# Reading a minibinder's interface with an Acidobacteriota toxin

The target is a toxin from Acidobacteriota, or possibly one domain of it.

Target sequence: MANSYKITEFAVSDLKEIWEYIAEFNSESASRTINELTEKFHLLANNPMLGRTEHDYIIGLRSFPYKKYVIYYFPTENGVEIYRVFHGARNIEDSFEDYFEGLKS

Starting binder: NPRRSMSREEIESLQRRMADLMRRAGSADPSLLEEARRLLEEARRAGDDKIARMAAFYVQLIEQQLRNQ

Modelled complex:
């Protein structure tokens, strides 16, 4: 098996929001943007250490910028897990609060 | 013939299935692709363009992930 990526439900929701925003202007551009982002997920799956470490937010977290987006992910044994995809102006600290609450469950 | 209005129950069913897809779409599971395609067809038949576009998004996302395995 080649390296692969998985996408958390949080990142799927992020991608849906990105797609919805763009699709109001151009549905073909929305689809293209999703394809571009997933191509970066594939790149990261094959190069898990390519992104910058972000352990000040979450231990093991890395980030990779692409256009106006930042891809947040964790390296795994077989690739990466895509955790979040933010448009660059988001408040990162508030966005990760749900991750910490989920660990307490 | 204008498209018939979806019932409350039909809307709620499609919304629950969309939520389930959102939670599971990133798992690279081939059975999810079949469910996403069924949801897309059902939304198109019901005439709900918004749900149909969202279902198409999940089909695209899951197809791409399976292709990249």
């Amino acid at each position: 098996m080649a390296n692969s990526y998985k996408i958390t439900e949080f990142a799927v929701s992020d991608l849906k929001e990105i797609w919805e925003y763009i699709a109001e202007f151009n549905s073909e551009s929305a689809s293209r943007t999703i394809n571009e982002l997933t191509e970066k997920f594939h790149l990261l799956a094959n190069n898990p250490m390519l992104g910058r470490t972000e352990h000040d937010y979450i231990i093991g977290l890395r980030s990779f910028p692409y256009k106006k987006y930042v891809i947040y992910y964790f390296p795994t044994e077989n690739g990466v897990e895509i955790y979040r995809v933010f448009h660059g102006a988001r408040n990162i600290e508030d966005s990760f609060e749900d991750y910490f609450e989920g660990l307490k469950s | 013939n204008p498209r018939r209005s979806m019932s409350r129950e039909e809307i709620e069913s499609l919304q629950r299935r969309m939520a389930d897809l959102m939670r599971r779409a990133g798992s690279a599971d081939p059975s999810l692709l079949e469910e996403a395609r069924r949801l897309l067809e059902e939304a198109r038949r019901a005439g709900d363009d918004k749900i149909a576009r969202m279902a198409a998004f999940y089909v695209q996302l899951i197809e791409q992930q399976l292709r990249n395995q």

All structures and binding effects here are model predictions, and none is an experimental finding.

## The binder's loop and neighboring helices

Trial 1. Imagine the starting binder with G to W at position 26 and R to M at position 53. How would its predicted affinity compare?

Result: Far lower, with no reliable pose. Originally, binder G26 forms a backbone-to-backbone hydrogen bond with target I7, and binder R53 rests against target W19. Tryptophan may crowd a loop that needs glycine's flexibility, but either change could be responsible.

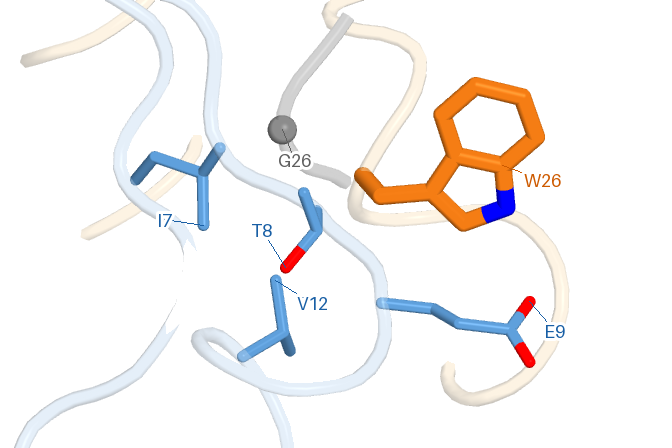
G to W at position 26 near target I7, E9 and V12, with the old side chain gray, the new one orange and target residues blue. The close-ups each come from a single predicted structure, whose polar contacts are dashed; some don't hold up in repeat predictions, and the text doesn't count them.

Trial 2. Does L to Y at position 61 make this a better binder in the model?

Result: No, a much worse one. Binder L61, in the third helix, sits against target I7 and V12, while the variant finds no convincing placement. Tyrosine's larger ring and polar hydroxyl probably fit this hydrophobic patch poorly.

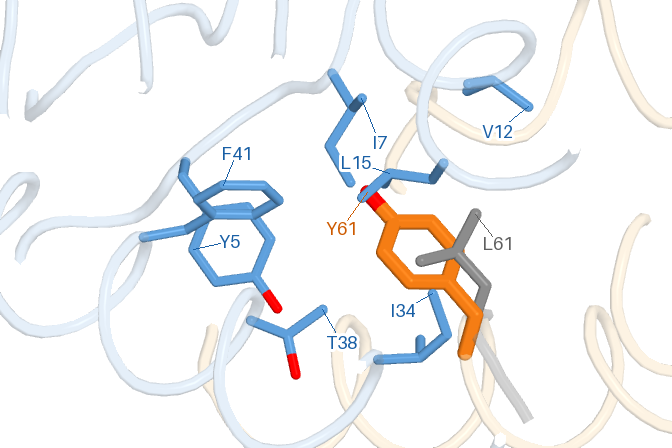
L to Y at position 61, overlaid on the earlier pose, near target I7, V12, L15 and I34.

Trial 3. Is the variant with A to R at position 25 predicted to bind less well than the current lead, still the starting design?

Result: Yes, far less well. Binder A25, in the first helix, touches target V12, and with arginine the pose becomes uncertain. A long, charged side chain likely cannot fit where a methyl group meets a nonpolar surface.

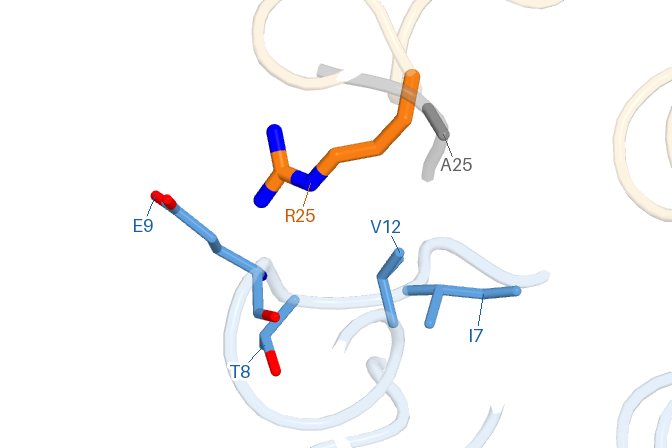
A to R at position 25, beside target I7, E9 and V12.

Trial 4. What happens to predicted binding with M to V at position 54 and Q to W at position 60?

Result: It gets much weaker, and no dependable pose emerges. In the lead, binder M54 lies against target K16, while binder Q60 hydrogen-bonds to target S31 and N35 and touches I34. Tryptophan may be too bulky there, and valine is less suited to helices, but the effects cannot be separated.

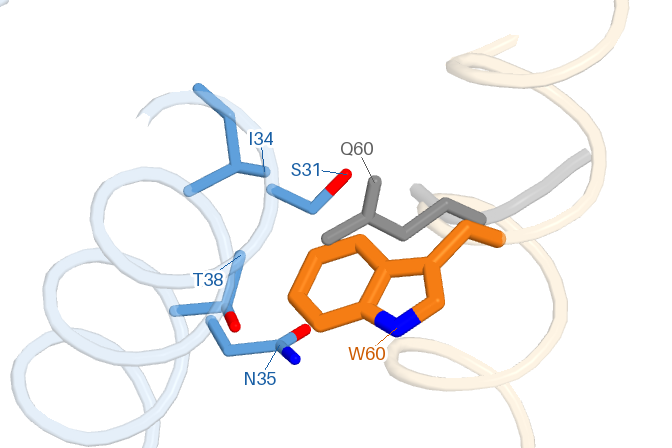
Q to W at position 60, overlaid on the earlier pose, near target S31, I34 and N35.

Trial 5. Does F to W at position 57 enhance computed affinity?

Result: No, it is greatly diminished. Binder F57 nestles among target L15, K16, W19 and I34, whereas the variant has no trustworthy pose. Both side chains are aromatic, so this pocket seems sensitive to size and shape.

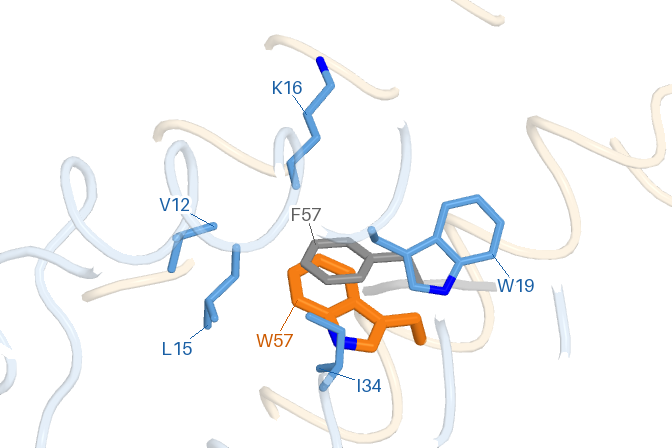
F to W at position 57, among target L15, K16, W19 and I34.

Trial 6. Would R to E at position 53 plus Q to H at position 64 make a stronger or weaker predicted binder?

Result: Much weaker, it seems. In the lead, binder R53 meets target W19 and binder Q64 meets target T38, but the variant cannot be placed with confidence. Either the charge reversal or the rigid histidine ring could be the cause.

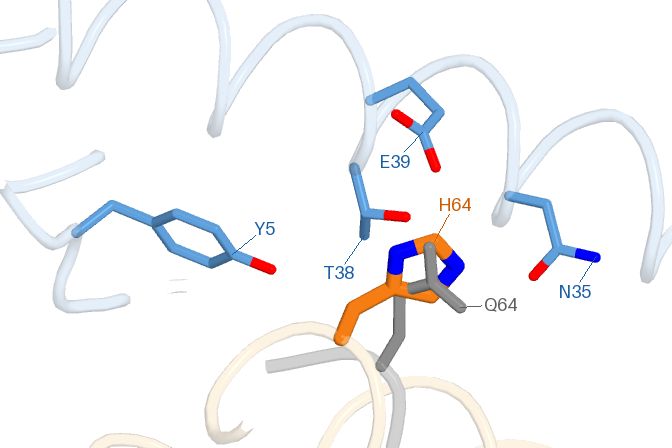
Q to H at position 64, near target N35, T38 and E39.

## The target's strand and first helix

Trial 7. Imagine a version differing from the current lead only by S to N at position 27. How would its predicted affinity compare?

Result: Far higher, and it becomes the current lead. In the binder's loop, S27 only grazes target K6, while N27 settles against it. Binder Q64 also gains contact with target N35. The longer polar side chain may steady the loop against the strand, though these modest differences hardly explain so large a gain.

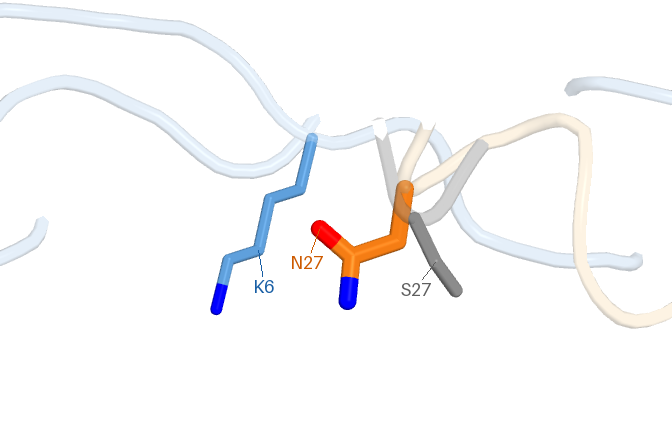
S to N at position 27, beside target K6.

Trial 8. Does F to L at position 57 make this a better binder in the model?

Result: No, a worse one. The pose changes, and leucine touches target S31 and I34, giving up phenylalanine's contacts with target L15, K16 and W19. Hydrophobicity alone appears insufficient without a ring of the right size.

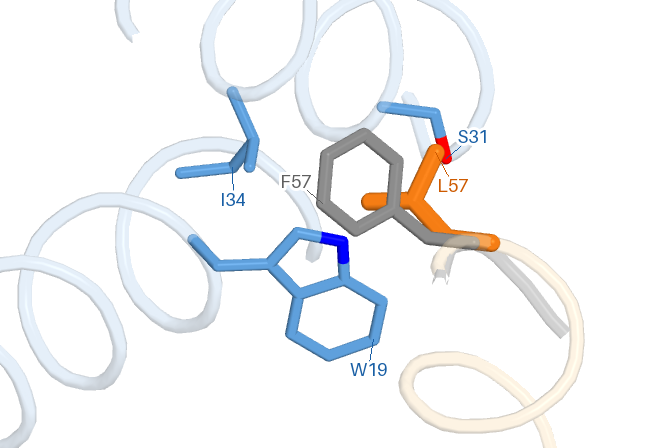
F to L at position 57, with the old binder overlaid on the new pose, near target W19, S31 and I34.

Trial 9. Is the variant with M to H at position 22 predicted to bind less well than the current lead?

Result: No, it binds better in the model and takes over as lead. In the first helix, binder M22 touches target S13, whereas H22 lies against target E9, V12 and S13 and hydrogen-bonds to S13. Binder R23 loses contact with target E9. A ring that both packs and hydrogen-bonds plausibly suits this partly polar surface.

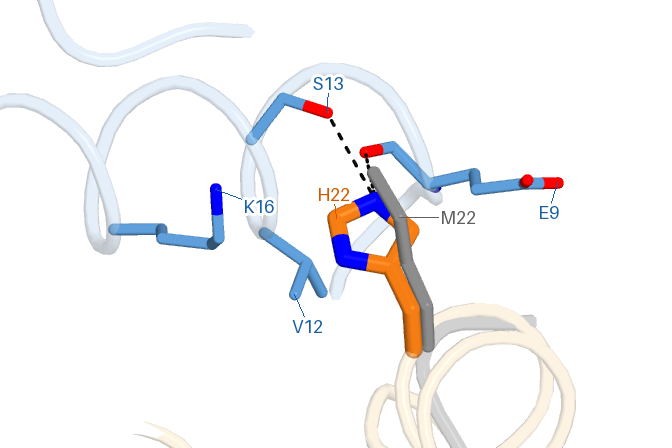
M to H at position 22, near target E9, V12 and S13.

Trial 10. What happens to predicted binding with F to G at position 57?

Result: It weakens sharply, leaving no credible pose. Glycine offers nothing to replace the ring among target L15, K16, W19 and I34, and may loosen the binder's helix. With tryptophan and leucine also faring worse, phenylalanine looks closely matched to this pocket.

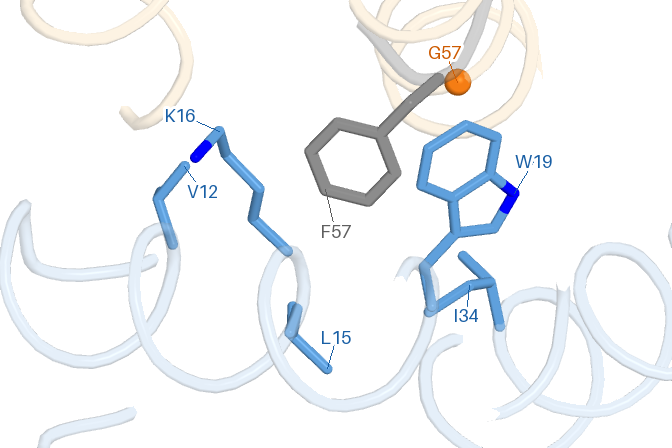
F to G at position 57, overlaid on the earlier pose, among target L15, K16, W19 and I34.

## In and around the groove between the target's helices

Trial 11. Does Q to A at position 60 enhance computed affinity?

Result: No, it is diminished. Binder Q60 hydrogen-bonds to target S31 and N35, while alanine touches only target W19. Elsewhere, binder R53 leaves target W19 and binder Q65 loses its hydrogen bond to the target Y5 backbone, though other contacts form. The decline may reflect this wider rearrangement as much as the missing amide.

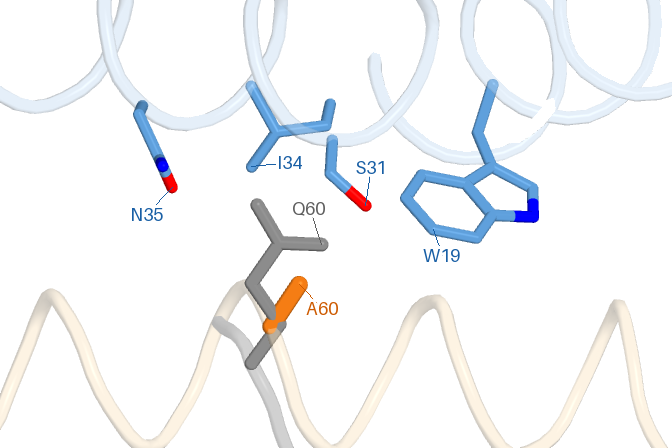
Q to A at position 60, near target W19, S31 and N35.

Trial 12. Would Q to D at position 15 make a stronger or weaker predicted binder?

Result: Neither; it seems equivalent, and the lead stays. Neither side chain at this first-helix position makes lasting contact with the target, which probably explains why the added charge matters little.

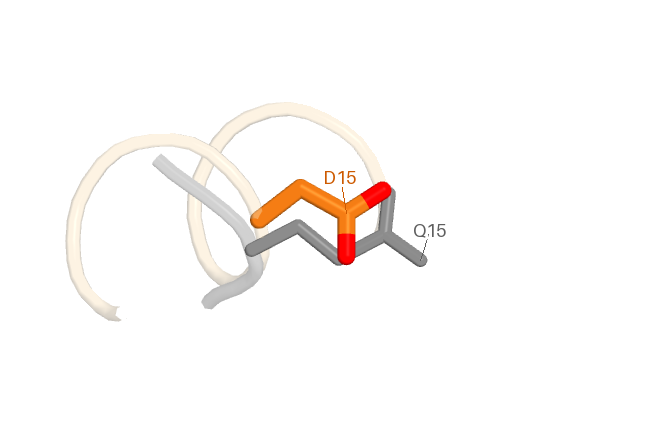
Q to D at position 15, with no target residue close enough to draw.

Trial 13. Imagine the current lead with R to N at position 53. How would its predicted affinity compare?

Result: Roughly unchanged, so the change is not kept. Asparagine rests against target W19 just as arginine does, suggesting that this contact needs neither a long side chain nor a positive charge.

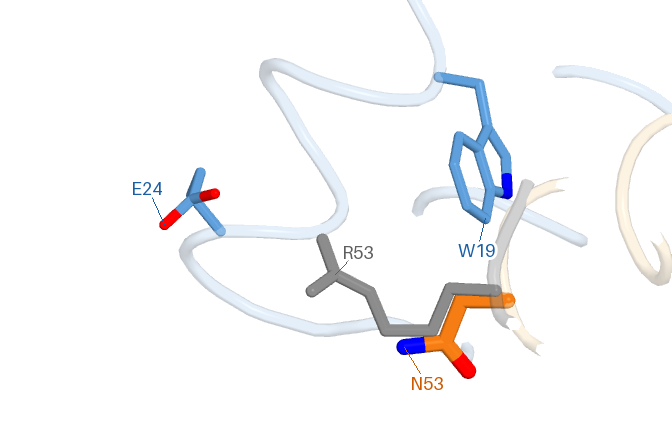
R to N at position 53, near target W19 and E24.

Trial 14. Does L to A at position 61 make this a better binder in the model?

Result: No, a far worse one, without a settled pose. Alanine probably leaves a gap where leucine meets target I7 and V12. Since tyrosine also fares badly, the site appears to need a medium-sized nonpolar side chain.

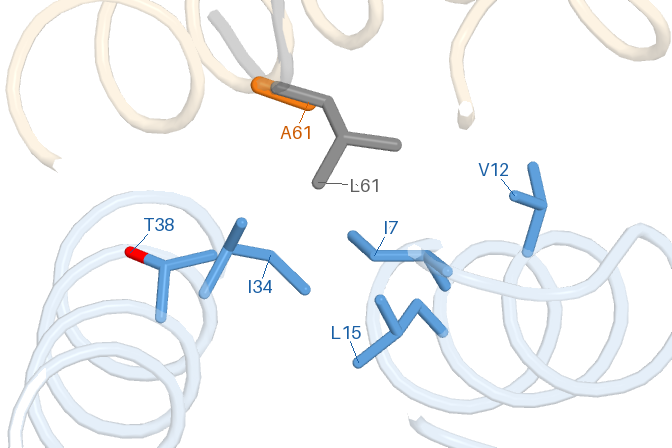
L to A at position 61, overlaid on the earlier pose, near target I7, V12 and L15.

Trial 15. Is the variant with N to E at position 27 and L to Y at position 61 predicted to bind less well than the current lead?

Result: Yes, far less well, with no reliable placement. In the lead, binder N27 contacts target K6, and binder L61 contacts target I7 and V12. Tyrosine alone is damaging in trial 2 and could account for this, so glutamate's own effect remains unknown.

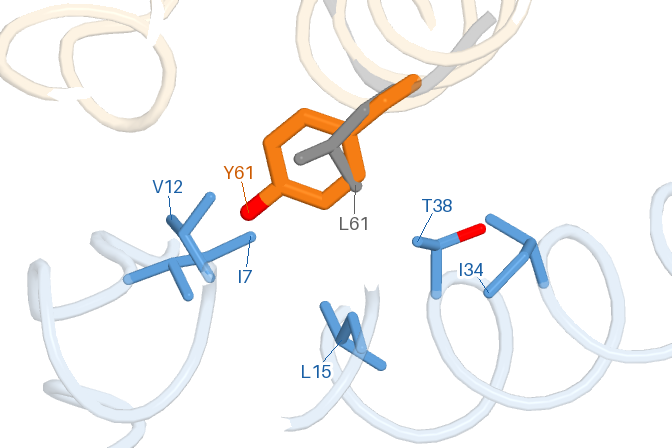
L to Y at position 61, overlaid on the earlier pose, near target I7, V12 and I34.

## Along the binder's third helix

Trial 16. What happens to predicted binding with N to L at position 68?

Result: Little changes, and the lead keeps N68. Both side chains lie against target Y5 and H42, although a backbone hydrogen bond to H42 disappears with leucine. Covering these rings may matter more than polarity.

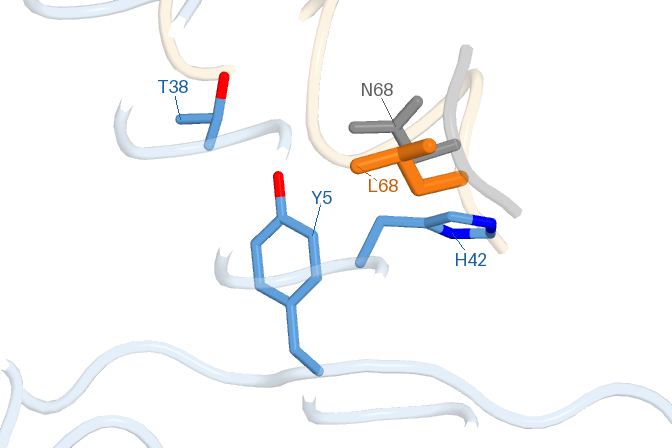
N to L at position 68, near target Y5 and H42.

Trial 17. Do M to E at position 54 and Q to S at position 64 together enhance computed affinity?

Result: Yes, and both enter the current lead. Binder M54 only brushes target K16, W19 and E20, whereas E54 packs against K16 and forms a salt bridge with it. Binder S64 preserves glutamine's contacts with target N35 and T38, including the hydrogen bond to T38. Nearby contacts shift too, with binder F57 trading target I34 for V12. The charge pairing is a plausible contributor, but neither change is tested alone.

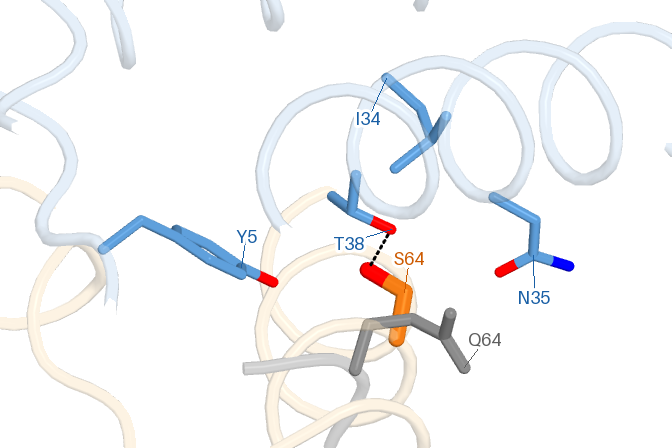
Q to S at position 64, near target N35 and T38.

Trial 18. Would P to E at position 30 plus Q to G at position 60 make a stronger or weaker predicted binder?

Result: Neither; it seems equivalent, and the lead stands. Binder position 30, in the second helix, has no steady target contact either way. Glycine gives up Q60's hydrogen bonds to target S31 and N35, while binder S64 gains one to N35 and binder F57 returns from target V12 to I34. Such adjustments, or E30, may compensate, so Q60's bonds seem dispensable in this setting despite the alanine result.

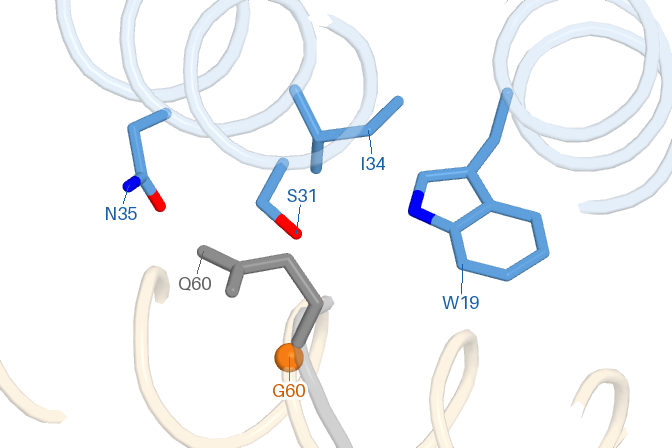
Q to G at position 60, near target S31, I34 and N35.

## What the target wants

The best design comes from trial 17 and carries M to H at position 22, S to N at position 27, M to E at position 54 and Q to S at position 64. It is predicted to bind far better than the start, with a confidently modelled interface.

Final binder: NPRRSMSREEIESLQRRMADLHRRAGNADPSLLEEARRLLEEARRAGDDKIAREAAFYVQLIESQLRNQ

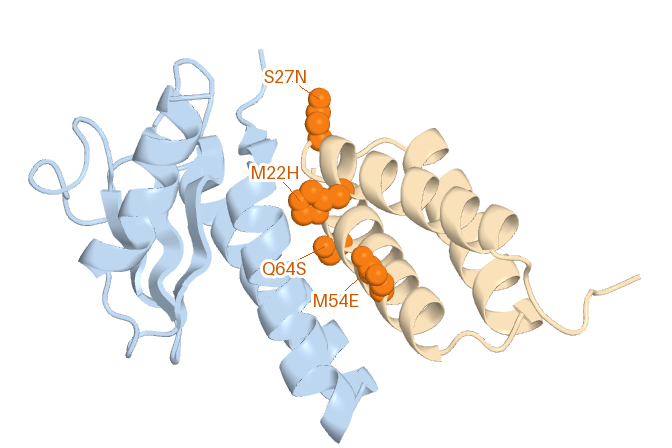
The final complex, with the target pale blue, the binder pale orange and side chains that differ from the start as orange spheres.

The predictions favor a closely fitted hydrophobic center, with binder F57 against target V12, L15, K16 and W19, and binder L61 against target V12 and I34. Every replacement tried at these positions, larger or smaller, lowers predicted binding.

Near the target's strand, they favor a small residue at binder position 25 and retaining G26, whose backbone bonds to target I7. Asparagine is preferred over serine at binder position 27, although its contact with target K6 is not evident in the final model.

Around the center, they favor polar partners: binder H22 for target E9 and S13, and, as a pair, binder E54 for target K16 and S64 for target N35 and T38. Binder Q60 is a reasonable partner for target S31 and N35, though not always essential. Binder positions 15, 53 and 68 tolerate aspartate, asparagine and leucine, respectively.

Above all, the predictions argue against resizing the side chains at binder positions 57 and 61 or placing arginine at 25. Tryptophan at 26 or 60 is also suspect, though each is tested only alongside another change.